# Nanobody edits against a Saccharospirillaceae DUF924 protein

The target is a DUF924 domain-containing protein from Saccharospirillaceae.

Target sequence: MTPWQSILDFWFGDQEPPEPAFRKRWFRGGAEVDQQISERFGELHQRAVDGELDAWLSHPHGRLALILLIDQFSRNLYRGQAEAFAWDHRAQQWTLEALDGEHYPALAASGRMFCLMPLMHAEDLALHDRLADAIEQLCTDFPEQQDFLDGLRTSAIEHRDIIVRFGRYPHRNAAVGRTNTDEEVAYLAGDAARFGQ

Starting nanobody, numbered sequentially along the chain: QVQLQESGGGLVQPGGSLRLSCAASGSTIKPFSTGWYRQDPGKGRELVALIYSSGSTIYAGSVKGRFTISRDNAKNTVYLEMSSLKPEDTAVYYCNALLQRSSYKFEEFWGQGTQVTVSS

Co-folded model of the target and the binder:
Amino acid sequence: MTPWQSILDFWFGDQEPPEPAFRKRWFRGGAEVDQQISERFGELHQRAVDGELDAWLSHPHGRLALILLIDQFSRNLYRGQAEAFAWDHRAQQWTLEALDGEHYPALAASGRMFCLMPLMHAEDLALHDRLADAIEQLCTDFPEQQDFLDGLRTSAIEHRDIIVRFGRYPHRNAAVGRTNTDEEVAYLAGDAARFGQ
Amino acid sequence: QVQLQESGGGLVQPGGSLRLSCAASGSTIKPFSTGWYRQDPGKGRELVALIYSSGSTIYAGSVKGRFTISRDNAKNTVYLEMSSLKPEDTAVYYCNALLQRSSYKFEEFWGQGTQVTVSS
């Protein structure tokens, strides 16, 4: 068994598309899933942060698992805290390396979606443009999963619109100690999207 | 079940060359990747080179330009051509195969290891 298999088992199971219970975990997980991630993967997450698992980057699925640890599981472990975002730049770089090489095409559709998530989470419009291009190609490559991927496309547009408008995610300001602009105060008082944070 | 047999290790002078072989037998499942790792005593295994089922290859920075990985499908064998060997290349070299069982299930196999020693 590969050292990253427990992460893939937890997040995807063993087939594409993953069983519906995994999708519920991704989008509706809440405190129970946060606790499971803390108990099962908290120590592994710390090793990833410390650079001890960088050897995983030599395999497409090891890279995917490491991206999940740093991008996704940081958000589960540190919900509402600055640490949820502290290592995002590392995950962004790992995603770009996958897109520029052989690792991204080796992944199934759901794996590709999570490999791309660091770009969606970036406060950087150029990375959102890379994301938009990748999502259009993903929809082309997997037409049989169109309903699922339409949701991803819609979410990417919503995220990009926020970055176009503010240059950053205003919902993160409190957690990272940033002062809201007047426009952000108005936005947060209205219908702001928080994206689980 | 996949079984991996390494050969070709030995003692060589700095600047010399060796060819390692990894012959695979057993299961009919084709590996997703096959490659070479090396290990110094008391340390973890370090990637040296991989070849994917597609034919694409990757190399550790420390060996790029000196080592070449290749595959002979007829013999079910993967080779590592090592040239311009340095004392720092001294290690036990292990063949590794990664089999994809499903979209997200992988199984890893290791050979017994072969010693490469580079000394004057």

All structures and binding outcomes here are computed, and none has been tested by experiment.

## S102Y

The candidate with S102Y in CDR3 is predicted to bind far worse than the starting design, which remains the incumbent. The binder's Ser102 rests against Asp14 in a target loop and hydrogen-bonds to its backbone. Tyrosine yields no reliable docked structure, perhaps because its ring is too bulky for so close an approach.

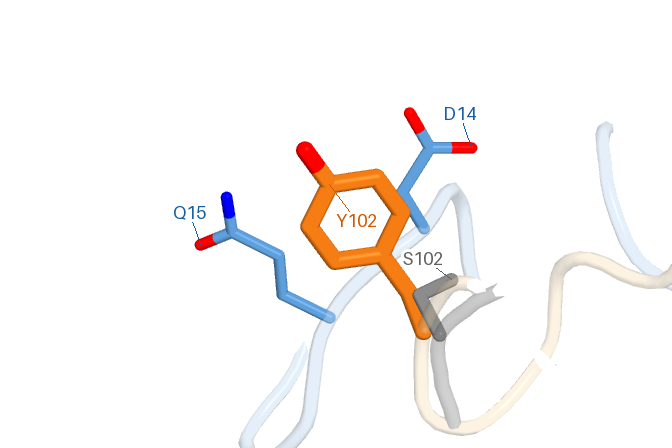
S102Y beside target Asp14 and Gln15, with the old side chain in gray, the new one in orange and target residues in blue. Throughout, dashed lines are the polar contacts of just the one model drawn; the text goes by what most predictions agree on, which may be fewer bonds.

## L98F/E108P

The calculation disfavors L98F/E108P, and both CDR3 edits are dropped. Leu98 packs against the target's Trp4, whereas Phe98 meets Thr2 and His59. At binder position 108, proline trades glutamate's contact with target Thr2 for Met1. The binder also loses Tyr104's packing on target Glu16 and Phe106's backbone hydrogen bond to target Gln5, so either edit may be disturbing the wider loop.

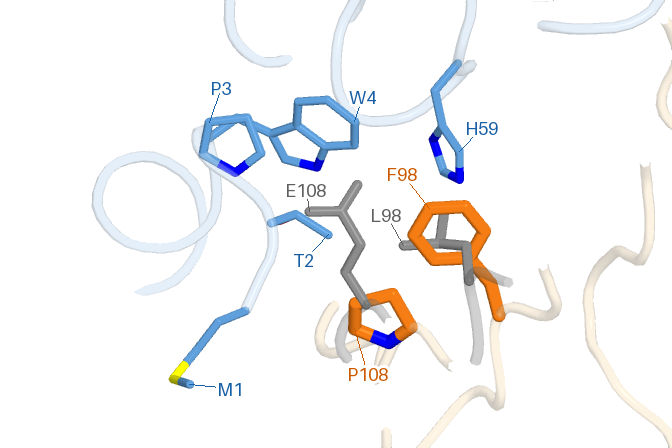
L98F/E108P with target Met1, Thr2, Trp4 and His59.

## S102R

S102R is predicted to bind more weakly than the incumbent. Arginine forms a salt bridge with target Asp14 and a hydrogen bond to Gln15, but gives up serine's bond to the Asp14 backbone. As with tyrosine, size may be the problem, and a complementary charge does not compensate.

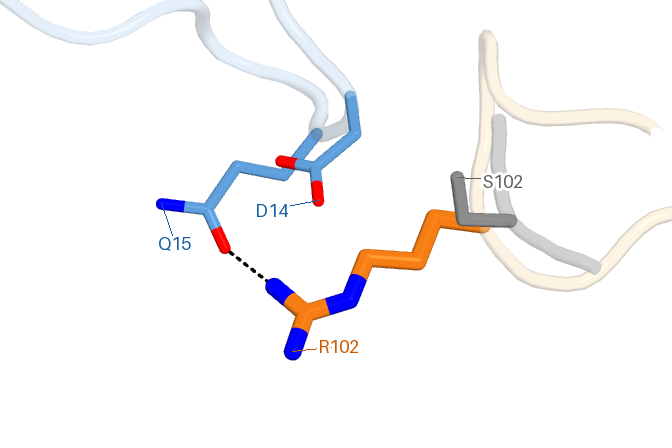
S102R near target Asp14 and Gln15.

## K105R

With K105R, predicted binding is essentially unchanged, so the incumbent keeps its lysine. Either CDR3 side chain forms a salt bridge with Asp9 on a target helix, while packing moves from target Asp14 to Gln5. The shared positive charge probably makes the two interchangeable.

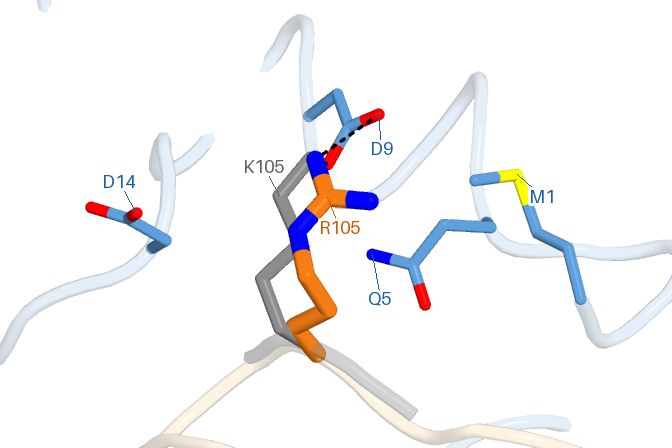
K105R with target Gln5, Asp9 and Asp14.

## S103N

S103N is expected to hurt badly and is discarded. This CDR3 serine only grazes the target's Asp14, Gln15, Glu16, His61 and Ala108, yet asparagine leaves no credible binding arrangement. Such light contacts explain little, though space or loop shape may call for a small residue.

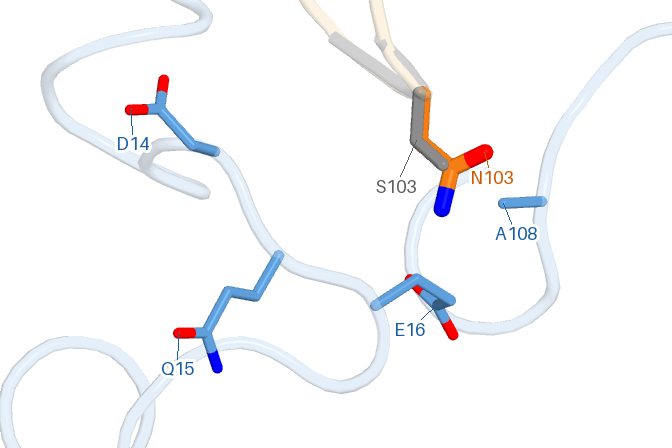
S103N among target Asp14, Gln15, Glu16 and Ala108.

## I58Y

The I58Y candidate is predicted to bind better and becomes the incumbent. Isoleucine and tyrosine at this CDR2 position both pack against the target's helical Ser58. The ring may cover that surface more fully, but no new partner accounts for the gain.

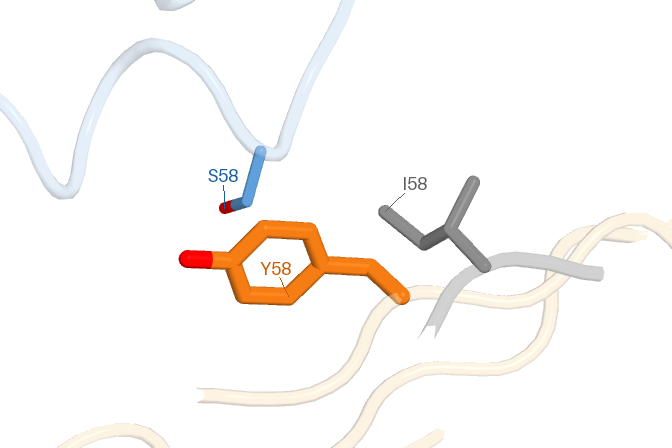
Binder edit I58Y against the target's Ser58.

## L98G

L98G is strongly disfavored by the calculation, and Leu98 stays. Glycine removes the side chain that packs on target Trp4, and the complex can no longer be modelled with confidence. Lost hydrophobic contact and a more flexible CDR3 are both plausible causes.

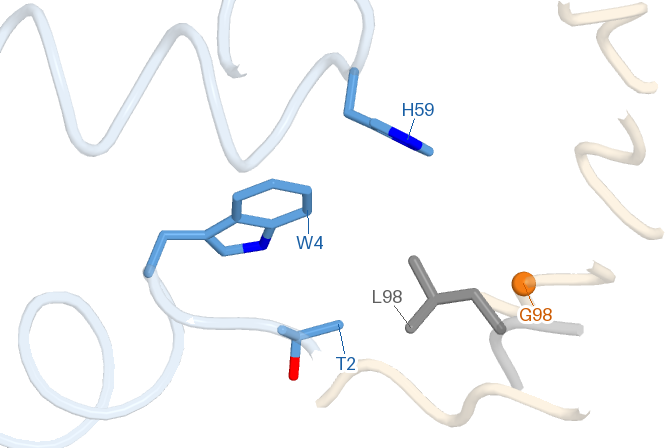
L98G near target Thr2, Trp4 and His59.

## S54A/Y104N

Predicted binding is far weaker for S54A/Y104N, which gives no dependable complex and is set aside. In CDR2, alanine removes the hydroxyl with which Ser54 bonds to target Glu102. In CDR3, Tyr104 packs against the target's Phe12, Asp14, Gln15 and Glu16, and hydrogen-bonds to Glu16 and the Gly111 backbone; its own backbone bonds to Gln5. Asparagine is unlikely to span that site, although the two edits cannot be judged separately.

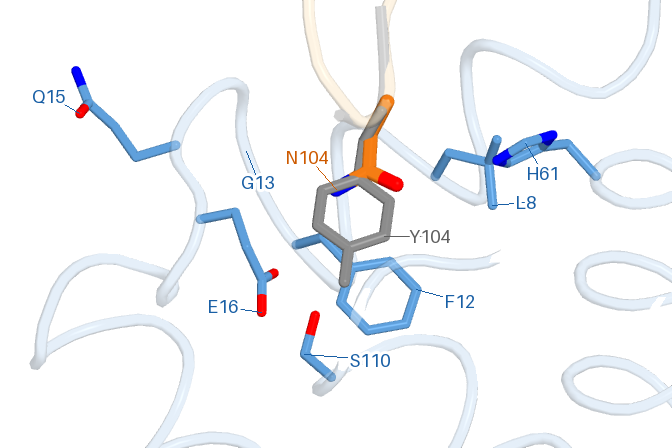
Y104N with target Leu8, Phe12, Gln15, Glu16 and Ser110.

## F32L/S56P

The pair F32L/S56P is expected to hurt severely, leaving the incumbent in place. Phe32 in CDR1 lies against target Pro60 and His61, and Ser56 in CDR2 hydrogen-bonds to target Glu102. Leucine lacks the flat ring, while proline lacks the hydroxyl and constrains the backbone. Either could explain why no trustworthy pose emerges.

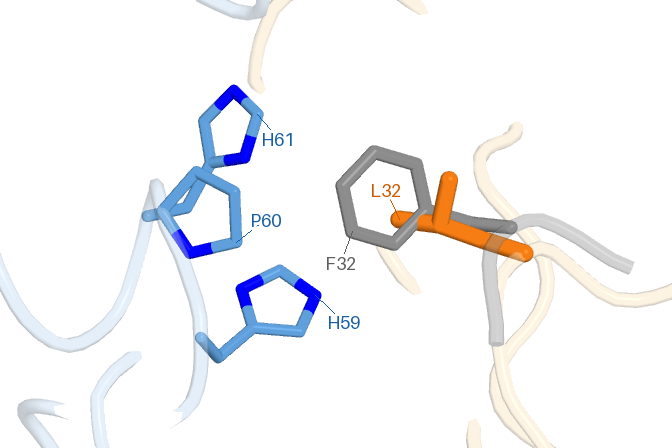
F32L beside target His59, Pro60 and His61.

## Y104H/K105S

Y104H/K105S is predicted to bind much worse and is not kept. Histidine is aromatic but lacks tyrosine's reach toward target Glu16 and Gly111, and serine cannot preserve Lys105's salt bridge with target Asp9. Docking becomes uncertain, with no way to apportion the loss between the edits.

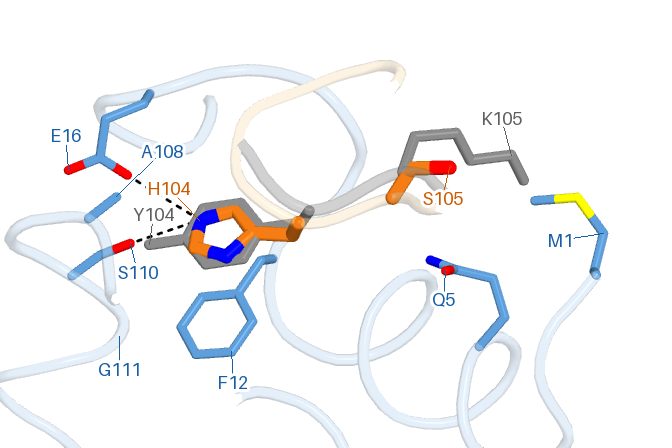
Y104H/K105S with target Gln5, Phe12, Glu16 and Gly111.

## S56G/S103D

The calculation heavily disfavors S56G/S103D, so neither edit carries forward. Gly56 loses the hydrogen bond to target Glu102. In the incumbent, Ser103 packs on target Gln15 and makes a backbone-to-backbone bond with Asp14; aspartate keeps these, adds packing on Glu16 and Ala108, and bonds to the Glu16 backbone. However, it brings negative charge to an acidic loop, and binder Phe106 loses target Trp4. Repulsion or the missing Ser56 bond may outweigh the added contacts.

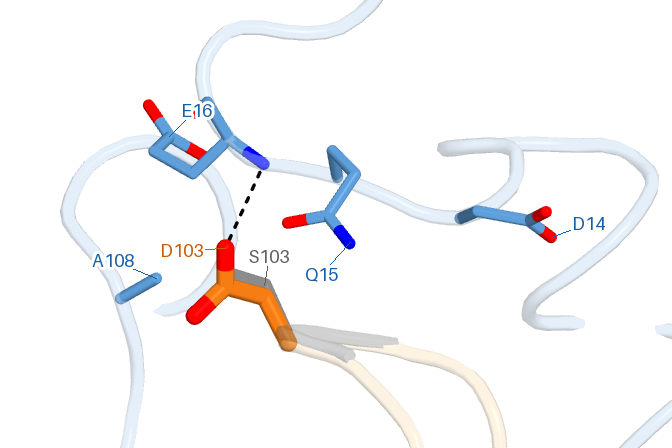
S103D among target Asp14, Gln15, Glu16 and Ala108.

## Y104F

Y104F is predicted to bind far more weakly, and the tyrosine is retained. The edit removes only a hydroxyl, yet no convincing complex remains. This suggests that the hydrogen bonds to target Glu16 and the Gly111 backbone are central, and that ring packing on Phe12 is insufficient without them.

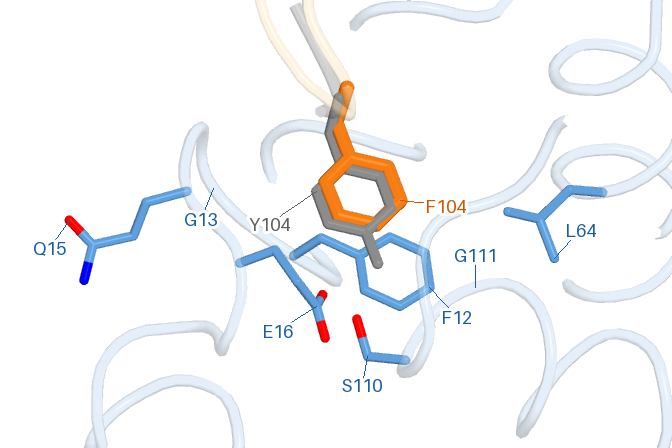
Y104F with target Phe12, Gln15, Glu16 and Gly111.

## Y58I/L99I

Y58I/L99I is expected to hurt, so the incumbent stands. The restored isoleucine still packs on target Ser58, and neither residue at CDR3 position 99 holds a lasting contact. Binder Phe32 gains target Ala106, while Ser102 loses packing on target Asp14 and Phe106 on target Trp4. The result agrees with the earlier preference for Tyr58, though L99I may contribute.

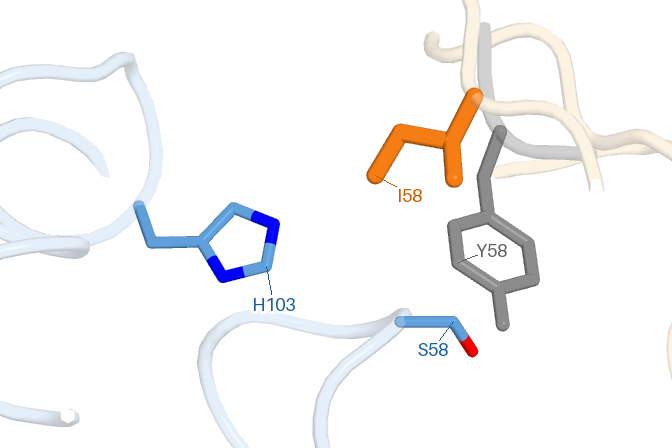
Binder edit Y58I near the target's Ser58 and His103.

## Y52L

The calculation favors Y52L, which joins I58Y in the new incumbent. Tyr52 in CDR2 packs on target Pro60 and hydrogen-bonds to the backbone of target Ser58; leucine keeps only the packing. A compact hydrophobic side chain may fit better against the proline, though the contacts alone do not explain the gain.

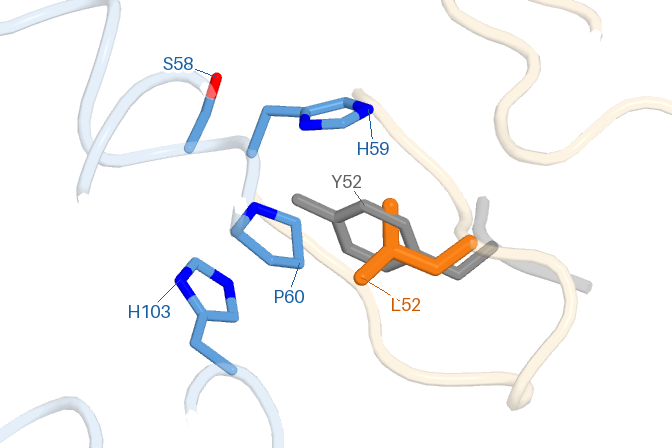
Y52L beside target Ser58, His59 and Pro60.

## Y104S

For Y104S, predicted binding is much worse, and the edit is rejected. The nanobody adopts a different pose, with Ser104 keeping the backbone bond to target Gln5, packing on Leu8, and bonding to Asp9 and the Gly13 backbone. Tyrosine's contacts with target Phe12, Asp14, Gln15, Glu16 and Gly111 disappear. The hydroxyl apparently needs the ring to position it.

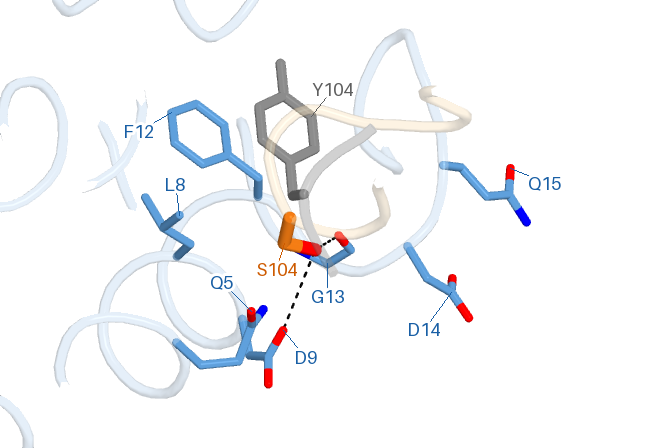
Y104S with target Gln5, Leu8, Asp9, Phe12 and Gly13.

## L98V/S102E

L98V/S102E is predicted to bind more weakly and is not adopted. Leu98 reaches target Thr2 and Trp4, but the shorter valine meets only Thr2. Glutamate at binder position 102 swaps the bond to the target's Asp14 backbone for one to Gln15, bringing like charges together. Elsewhere, binder Lys105 gains a salt bridge with target Asp14, Ser56 packs on target Glu102, and Phe106 shifts from target Trp4 to Leu8. Uncovering Trp4 and enlarging binder residue 102 could each be costly.

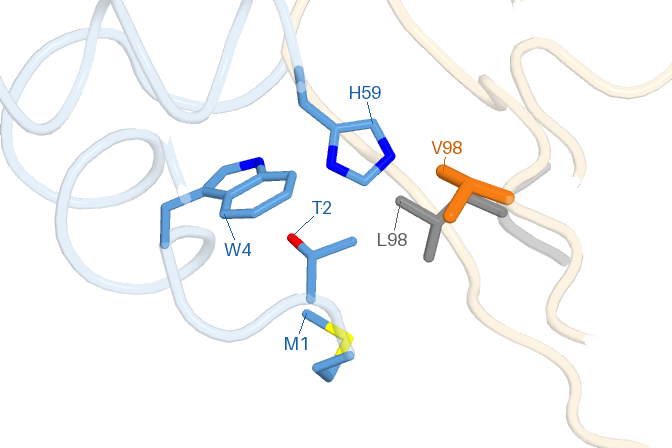
L98V with target Thr2, Trp4 and His59.

## F32L/S56V

The F32L/S56V candidate is strongly disfavored by the calculation, and the incumbent is unchanged. Phe32 covers target His59, Pro60 and His61, while leucine retains only His59. Valine touches target Glu102 but cannot supply Ser56's hydrogen bond. Binder Leu98 and Phe106 both leave target Trp4, gaining His59 and Leu8 respectively, and Ser102 stops packing on target Asp14. Either edit could drive this rearrangement.

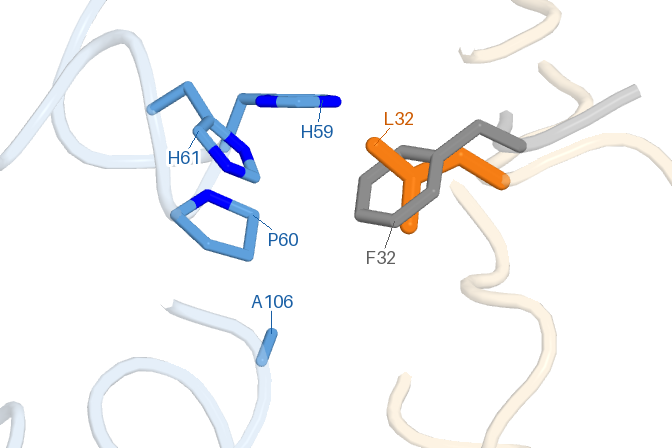
F32L with target His59, Pro60, His61 and Ala106.

## P31R/S102G

P31R/S102G is predicted to bind more tightly and becomes the incumbent. Neither proline nor arginine at CDR1 position 31 keeps a steady target contact, and Gly102 merely brushes target Asp14, giving up serine's hydrogen bond. Binder Ser103 gains a backbone bond to target His61, Tyr104 packs on target Gly111, and Leu52 on target His59, while Phe32 loses target Pro60 and His61. Glycine may let CDR3 settle more closely, consistent with the poor showing of larger residues here, but P31R could equally be responsible.

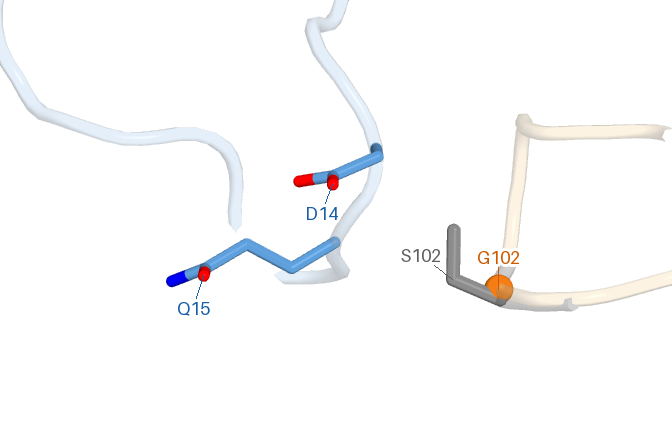
S102G beside target Asp14 and Gln15.

## What the target wants from a binder

The best design carries P31R/Y52L/I58Y/S102G. It is predicted to bind far better than the start, with a confidently modelled interface.

Final sequence: QVQLQESGGGLVQPGGSLRLSCAASGSTIKRFSTGWYRQDPGKGRELVALILSSGSTYYAGSVKGRFTISRDNAKNTVYLEMSSLKPEDTAVYYCNALLQRGSYKFEEFWGQGTQVTVSS

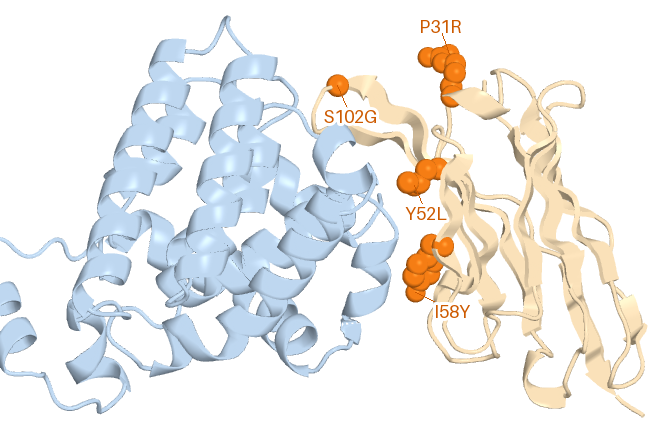
The final complex, with the target in pale blue, the binder in pale orange and side chains that differ from the start as orange spheres.

The predictions favor a CDR3 anchored by Tyr104, with its ring against target Phe12 and its hydroxyl available to Glu16 and the Gly111 backbone. Every candidate replacing it fares far worse. They also favor leucine at binder position 98 against target Trp4, and accept lysine or arginine at 105 opposite target Asp9. The binder's Phe106 packs on target Trp4, His59 and His61, and its Glu108 bonds to the backbone of target Met1 and Thr2, though neither is tested alone.

In CDR2, the calculation prefers leucine at 52 against target His59 and Pro60, and tyrosine at 58 against target Ser58. Binder Ser54 and Ser56 supply hydroxyls to target Glu102. These serines and Phe32 look worth keeping, although the evidence comes only from paired edits.

Beside the target's acidic Asp14–Glu16 loop, the predictions favor small, uncharged residues: glycine or serine at binder position 102 and serine at 103. Larger side chains there are best avoided, even when the model shows them making an extra salt bridge or hydrogen bond.